# Side-chain recognition of ClpS 2 by an antibody Fv

The starting design is an antibody Fv set against ATP-dependent Clp protease adapter protein ClpS 2 from Alphaproteobacteria. Its light chain (LC) lies along a target helix, while its heavy chain (HC) holds the helix end and the following loop.

Target: MPEITTKPRTKVKPQTERPKLYKVILINDDFTPREFVVTVLKGEFKLSEDQAHRIMITAHRRGVCVVAVFTKDVAETKATRATDAGKAKGYPLLFTTEPEE

Starting Fv: VH: EVQLQESGPSLVKPSQTLSLTCSVTGDSVTSLGWSWIRKFPGNKLEYMGYINVDGNTGYHPSLKSRISITRDTSKNQHYLQLSSVTTEDTATYYCANVEGTYWGEGTLVTVSA VL: DIVLTQSPATLSVTPGDSVSLSCRASQSVKKQLHWYQQKSHESPRLLIKYAKIRVSGIPSRFSGSGSGTDFTLSINSVETEDFGMYFCQQALKFPYTFGGGTKLEIK

The two are predicted to dock like this:
């Protein structure tokens, strides 16, 4: 057979790189009121009451909890806004980001 | 617009208590967290402490035995008290919100016999 | 305490020059690093929060970058009103600390 393999003109579409995803992580602290943490989780991350409570409880028990996953810019923006919401009140509330994987 | 104004003595004798007032206009003193920062001769800045919206405080460890930050909601003011001052407490004192977006004009306090 | 080391201590420039000011932390502060300007006889003014977010009302010639331990404040085309002191501040771990400052002065 000739060495020419018509690799099927397969419908190999140009591969677009998927954006890298980042976790937003709530870091537990013992000073920010629980109701305030839930309020921030619901408002900034559009979580239900039940989701927000579960995240808050998990962070309390385990020290940290993944809140959500977004592209880098979105994750960093939301983590910053959520952290700012606590800072405005003088709370040490902290949301961080890290790559998913 | 939120505005902050420090007031208090410009001269304090060693061993006395330094007392400063920060008057807040344009927002309630209970709506934000507030902090005190001082600037020593030589341009060194020190974050002294804060009071949050619940009235809980955090103090720089080196000041913890001598510092008190309080507030009065009826006067819309917050306060710094620093006891047992020495000449090393000579500095310009600023009040600010915790986010650092609002600052008073600062007041120079000299500790001298 | 987290020590912030700013360099250079003094930077002499002509208006129109572009400059970079460095802040290095003794341990990671993640992105919890803020930049302040303080001109003579004025209060500090917050320029950049969270390493790179310009505060409302701050001219676009100011920008910040970095994360972890190494941070930079850049001023593109310095204007005469920019001369003064610049401080970085970490807000990750209390007590919050400031760098020693960089003085930006006219050549």

All structures and outcomes here are model predictions, not experimental results. Numbering is sequential along each chain, and residues without an HC or LC label belong to the target.

LC Lys49 and LC Lys52 form salt bridges with Asp84 and Glu76, while the backbones of HC Gly33 and HC Val53 hydrogen-bond to those of Ala88 and Lys89. Each variant is built from and compared with the template, the best design so far.

## 1. HC p.Val53Ala and LC p.Lys49Val

HC Val53 packs against Lys89 and Tyr91, and LC Lys49 pairs with Asp84. With both replaced, predicted affinity falls sharply. No reliable pose emerges. Lost packing, the lost charge pair or both may be responsible.

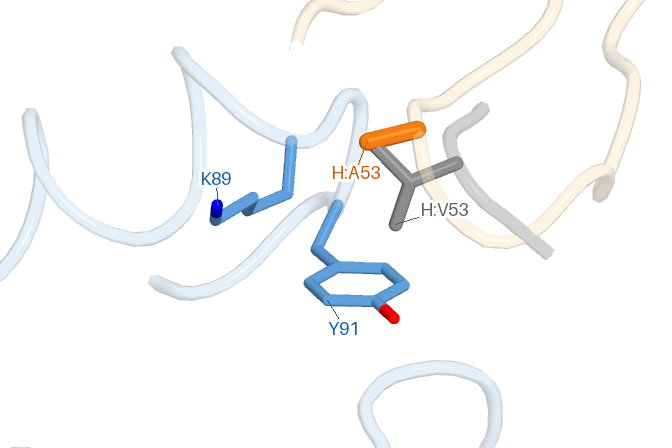
HC p.Val53Ala overlaid on the template pose near Lys89 and Tyr91, with the old side chain gray, the new one orange and target residues blue. Dashes in these pictures mark polar contacts in a single prediction; the text goes by what most predictions agree on, which may be fewer bonds.

## 2. HC p.Asp54Phe

HC Asp54 rests against Tyr91 and hydrogen-bonds to it. The variant is predicted to be much the weaker binder. Its placement is uncertain, plausibly because phenylalanine adds bulk and cannot supply that bond.

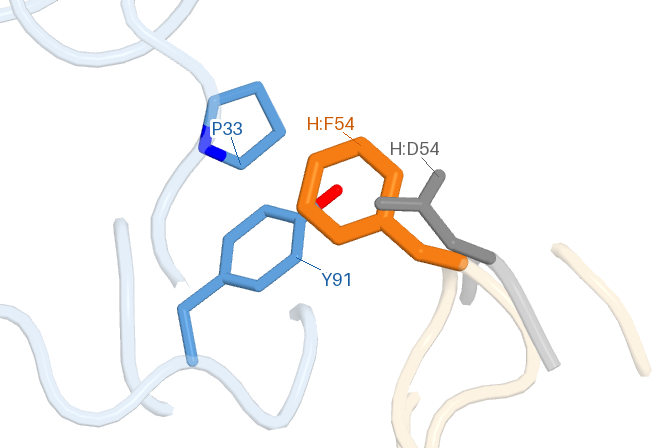
HC p.Asp54Phe overlaid on the template pose near Pro33 and Tyr91.

## 3. HC p.Tyr50Phe

HC Tyr50 only grazes Gly90. The computed call is no real difference, and the template stays. Phenylalanine grazes Gly90 too, so the hydroxyl seems dispensable. Lys87 exchanges its hydrogen bond to LC Ala91 for one to LC His34.

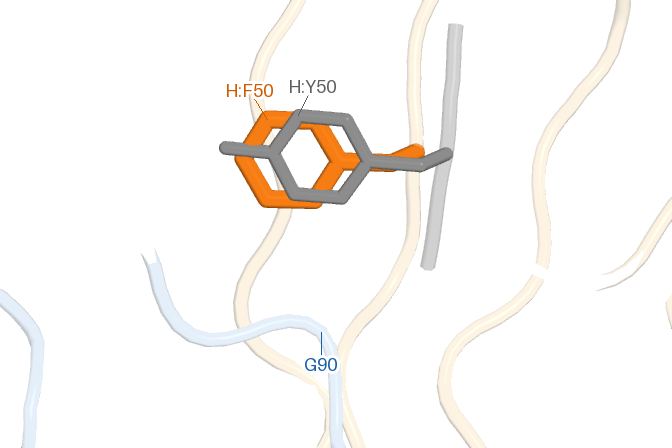
HC p.Tyr50Phe beside Gly90.

## 4. HC p.Glu99Leu

HC Glu99, in CDR-H3, packs against Lys87 and Ala88, with its negative charge close to Asp84. The predicted verdict is a gain, and this variant becomes the template. Leucine touches all three residues, and relief of repulsion between the two acids is the likely benefit.

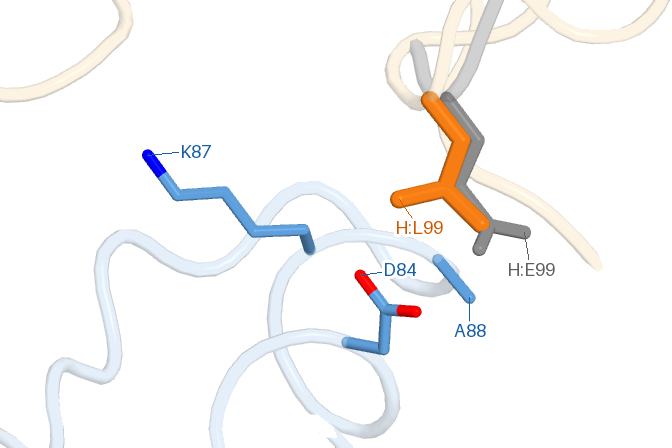
HC p.Glu99Leu with Asp84, Lys87 and Ala88.

## 5. HC p.Val53Phe and LC p.Tyr50Ser

HC Val53 contacts Lys89 and Tyr91, while LC Tyr50 covers Thr80, Thr83 and Asp84 and hydrogen-bonds to the last. After these replacements, modelled affinity drops steeply. Phenylalanine keeps valine's contacts, but serine merely brushes Thr80. Uncovering the helix is a plausible cause, though neither replacement is tested alone.

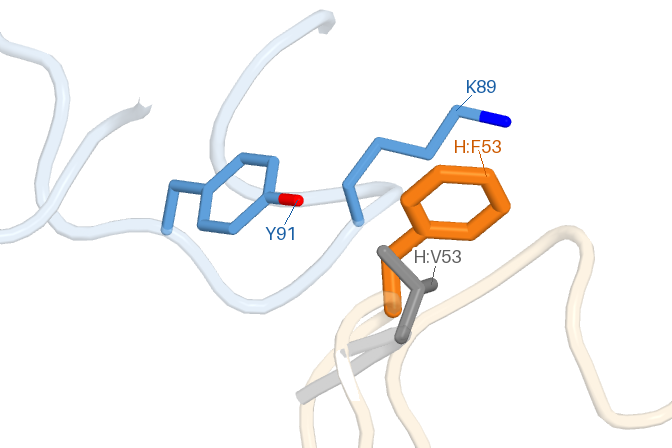
HC p.Val53Phe with Lys89 and Tyr91.

## 6. LC p.Tyr96Asn

LC Tyr96, in CDR-L3, makes slight contact with Lys87. This variant is expected to bind far more weakly than the template. Asparagine has no lasting target contact. So small a change hardly explains the result; the ring may support neighboring binder loops.

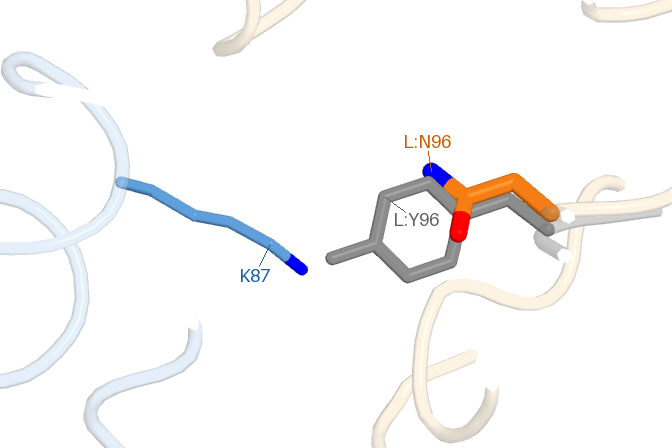
LC p.Tyr96Asn near Lys87.

## 7. HC p.Ser31Asp and LC p.Gln32Val

In the template, the HC Ser31 backbone hydrogen-bonds to Lys89, and LC Gln32 lies against Leu94. The predicted call for this pair is worse. Aspartate only skims Ala88 and Lys89, and valine scarcely reaches Leu94, although LC Leu92 now packs there. Either loosened contact could matter.

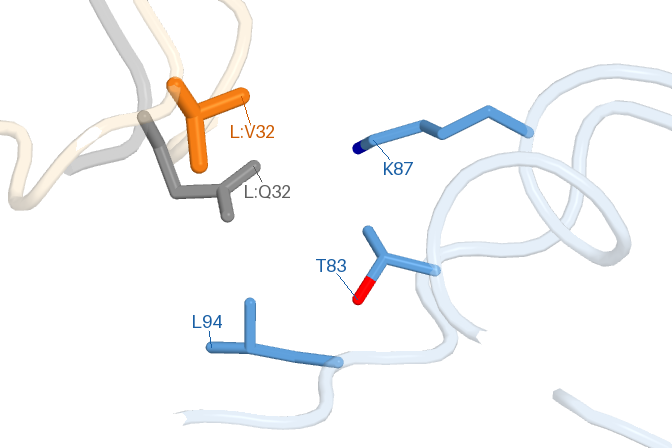
LC p.Gln32Val with Thr83, Lys87 and Leu94.

## 8. HC p.Leu99Met and HC p.Thr101Asp

HC Leu99 contacts Asp84, Lys87 and Ala88, whereas HC Thr101 has no regular target partner. The computed verdict is a large loss. Methionine keeps leucine's contacts and aspartate finds none, while the HC Ser31 bond to Lys89 disappears. This variant alone cannot separate the two effects.

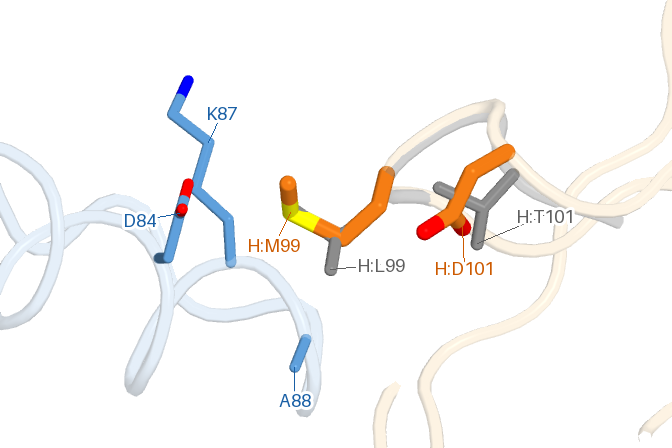
HC p.Leu99Met and HC p.Thr101Asp with Asp84, Lys87 and Ala88.

## 9. LC p.Ile53Tyr

LC Ile53 sits against Thr80 on the helix. As a result of the replacement, predicted affinity decreases greatly. The Fv adopts a different pose, with tyrosine against Ile27 and Thr96. The ring may be too large for the original site.

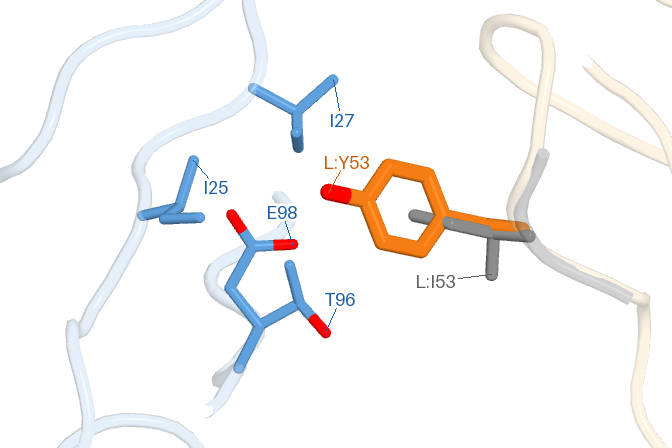
LC p.Ile53Tyr with Ile25, Ile27, Thr96 and Glu98, the template overlaid on the variant's pose.

## 10. HC p.Leu99Met

HC Leu99, against Asp84, Lys87 and Ala88, is now replaced on its own. The variant is the weaker binder in the prediction. Methionine touches the same residues, and the HC Ser31 bond again disappears; its longer, flexible chain may fit less well. The larger loss in variant 8 suggests that HC Asp101 adds a penalty of its own.

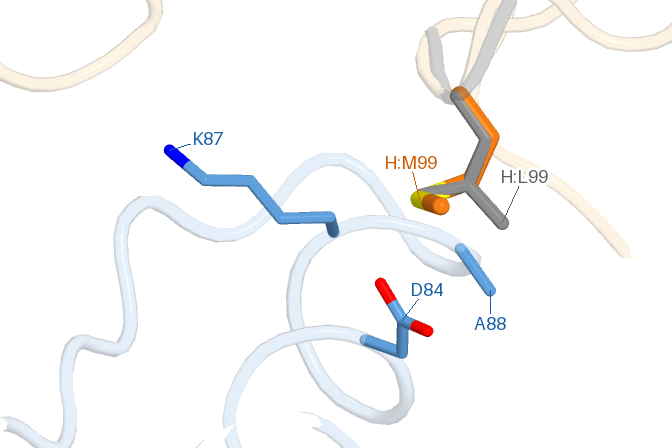
HC p.Leu99Met with Asp84, Lys87 and Ala88.

## 11. HC p.Leu32Glu and HC p.Tyr50Phe

HC Leu32 packs against Ala88, and HC Tyr50 grazes Gly90. The modelled call is worse. Glutamate barely meets Ala88 and Lys89, and the contacts of HC Val98 with Gly90 and HC Leu99 with Asp84 lapse, though LC Leu92 gains Leu94. Since the phenylalanine was neutral earlier, placing a charge beside nonpolar Ala88 is the likelier cause.

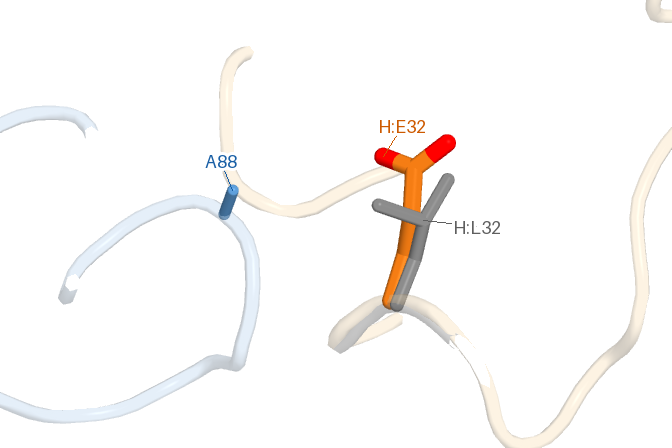
HC p.Leu32Glu beside Ala88.

## 12. HC p.Leu32Ile and LC p.Ala91Leu

HC Leu32 covers Ala88, and the LC Ala91 backbone hydrogen-bonds to Lys87. The predicted verdict is a loss. LC Leu91 keeps that bond and packs against Lys87, as does HC Val98, but isoleucine only brushes Ala88 and Lys89. Its different branching may fit poorly, although the pair leaves this unresolved.

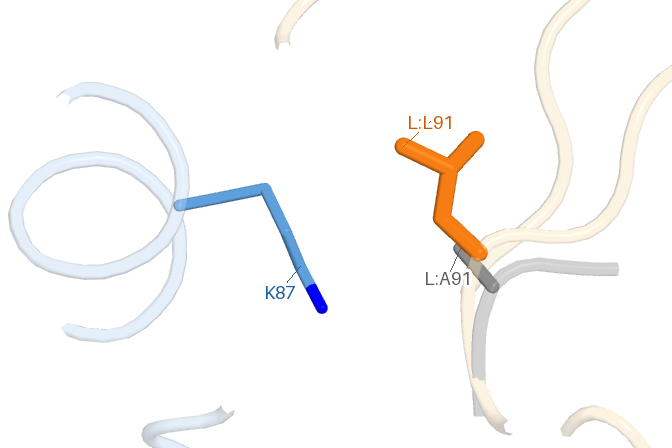
LC p.Ala91Leu beside Lys87.

## 13. HC p.Asp54Pro

HC Asp54 both packs and hydrogen-bonds with Tyr91. With proline here, computed affinity falls markedly. Proline still touches Tyr91 but makes no hydrogen bond, and contacts fade between HC Val53 and Tyr91, HC Ser31 and Lys89, and HC Leu99 and Asp84. Together with variant 2, this suggests that Tyr91 needs a polar partner.

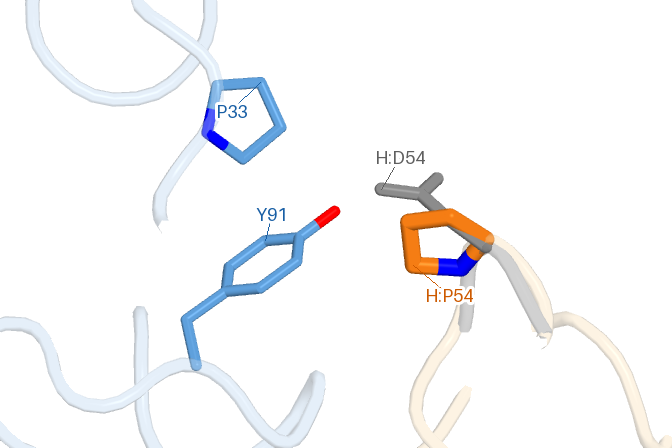
HC p.Asp54Pro with Pro33 and Tyr91.

## 14. HC p.Asn56Asp and LC p.Ala91Ser

HC Asn56 has no persistent target contact, while LC Ala91 bonds to Lys87 through its backbone. The variant is predicted to be the stronger binder and becomes the template. Aspartate also lacks a partner, and serine only grazes Lys87, which now bonds to LC His34 and packs against HC Val98. HC contacts with Asp84, Lys89 and Gly90 are lost, so the contacts do not explain the gain or assign it to either replacement.

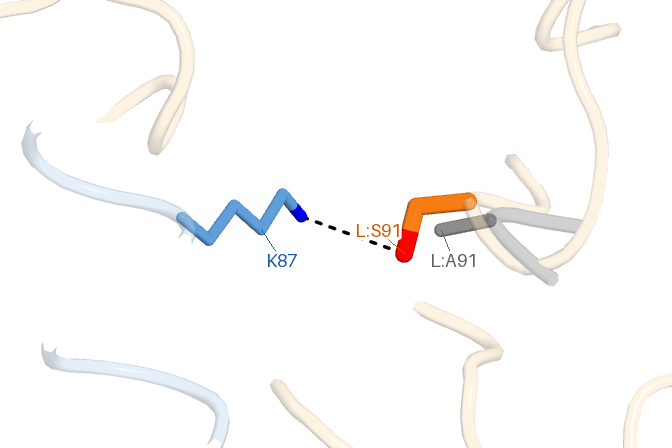
LC p.Ala91Ser beside Lys87.

## 15. LC p.Lys93Ala

LC Lys93 makes no sustained contact with the target. The predicted call is essentially unchanged, so the template stands. Alanine is equally uninvolved, although HC Leu99 regains Asp84. This position appears to contribute little.

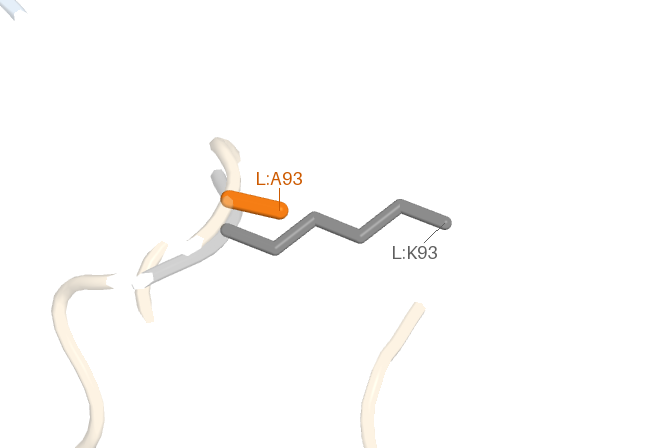
LC p.Lys93Ala, with no target residue close enough to show.

## 16. LC p.Lys30Leu

LC Lys30, in CDR-L1, lies against Thr96. The modelled verdict is a gain, making this variant the template. Leucine packs against Leu94 instead, a hydrophobic pairing that probably helps. LC Gln32 leaves Leu94 and, with the LC Ser91 backbone, takes over hydrogen bonding to Lys87 from LC His34. HC Leu99 regains Asp84, while LC Tyr50 loses Thr83.

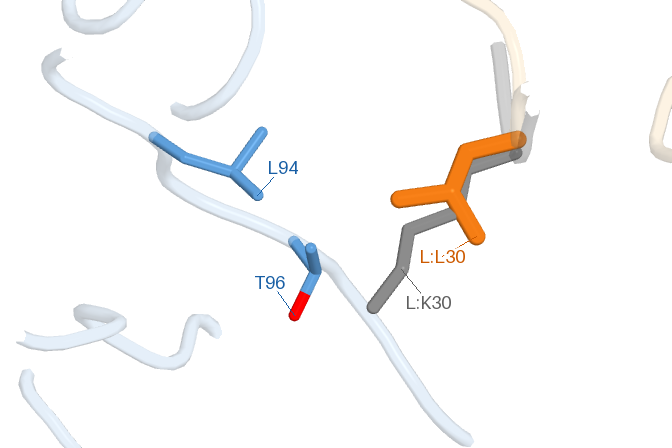
LC p.Lys30Leu with Leu94 and Thr96.

## 17. LC p.Ser91Arg and LC p.Leu92Glu

LC Ser91 packs and hydrogen-bonds with Lys87, and LC Leu92 rests against Leu94. With these replacements, expected affinity decreases sharply. The pose shifts, neither new residue holds the target, and other contacts with Asp84, Lys87 and Ala88 go. Arginine may repel Lys87, glutamate may suit nonpolar Leu94 poorly, or both.

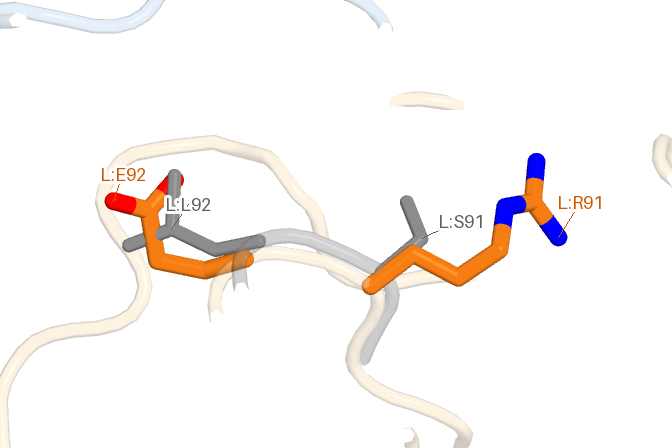
LC p.Ser91Arg and LC p.Leu92Glu, with the template overlaid on the variant's pose and no target residue close enough to show.

## 18. HC p.Leu99Gly

HC Leu99 packs against Asp84, Lys87 and Ala88. The variant is predicted to be neither clearly stronger nor weaker, and the template is kept. Glycine loses these contacts, while new hydrogen bonds, from HC Ser31 to Lys89 and LC Tyr96 to Lys87, may compensate. Removing the acid in variant 4 thus probably mattered more than adding leucine's bulk.

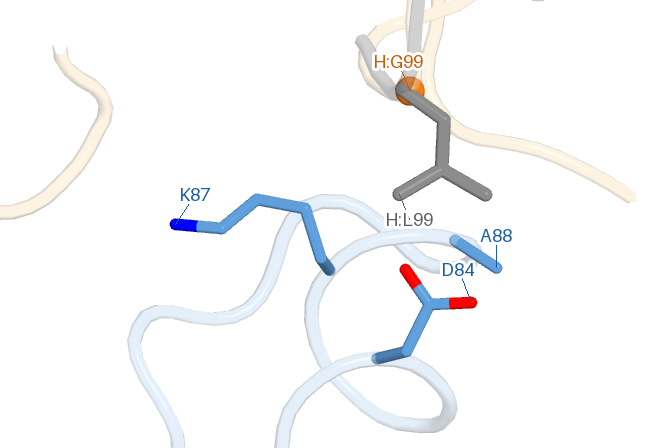
HC p.Leu99Gly with Asp84, Lys87 and Ala88.

## The resulting design

The best design is variant 16, carrying HC p.Asn56Asp, HC p.Glu99Leu, LC p.Lys30Leu and LC p.Ala91Ser. It is predicted to bind far better than the starting Fv, with a confidently modelled interface.

Final Fv: VH: EVQLQESGPSLVKPSQTLSLTCSVTGDSVTSLGWSWIRKFPGNKLEYMGYINVDGDTGYHPSLKSRISITRDTSKNQHYLQLSSVTTEDTATYYCANVLGTYWGEGTLVTVSA VL: DIVLTQSPATLSVTPGDSVSLSCRASQSVLKQLHWYQQKSHESPRLLIKYAKIRVSGIPSRFSGSGSGTDFTLSINSVETEDFGMYFCQQSLKFPYTFGGGTKLEIK

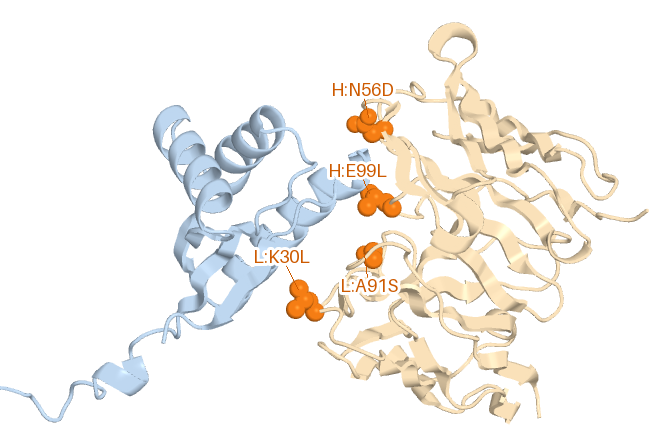
The final complex, with the target pale blue, the binder pale orange and side chains that differ from the start as orange spheres.

## What the target asks of a binder

Along the helix, the predictions favor LC Lys49 and LC Lys52 opposite Asp84 and Glu76, with LC Tyr50 and compact LC Ile53 over Thr80. HC position 99, beside Asp84, is best uncharged, with leucine or glycine preferred to methionine. Lys87 takes hydrogen bonds from LC Gln32 and the backbone of small LC Ser91, with LC Tyr96 worth keeping nearby. Leu94 suits leucines at LC positions 30 and 92.

At the helix end, the favored arrangement keeps HC Leu32 on Ala88, the backbone bonds of HC Gly33 and HC Val53, and HC Asp54 as Tyr91's polar partner. The predictions argue against an acid beside Asp84, a bulky ring at LC position 53 and nonpolar residues at HC position 54. More tentatively, since the evidence comes from paired replacements, they discourage new charges at HC positions 32 and 101 and LC positions 91 and 92.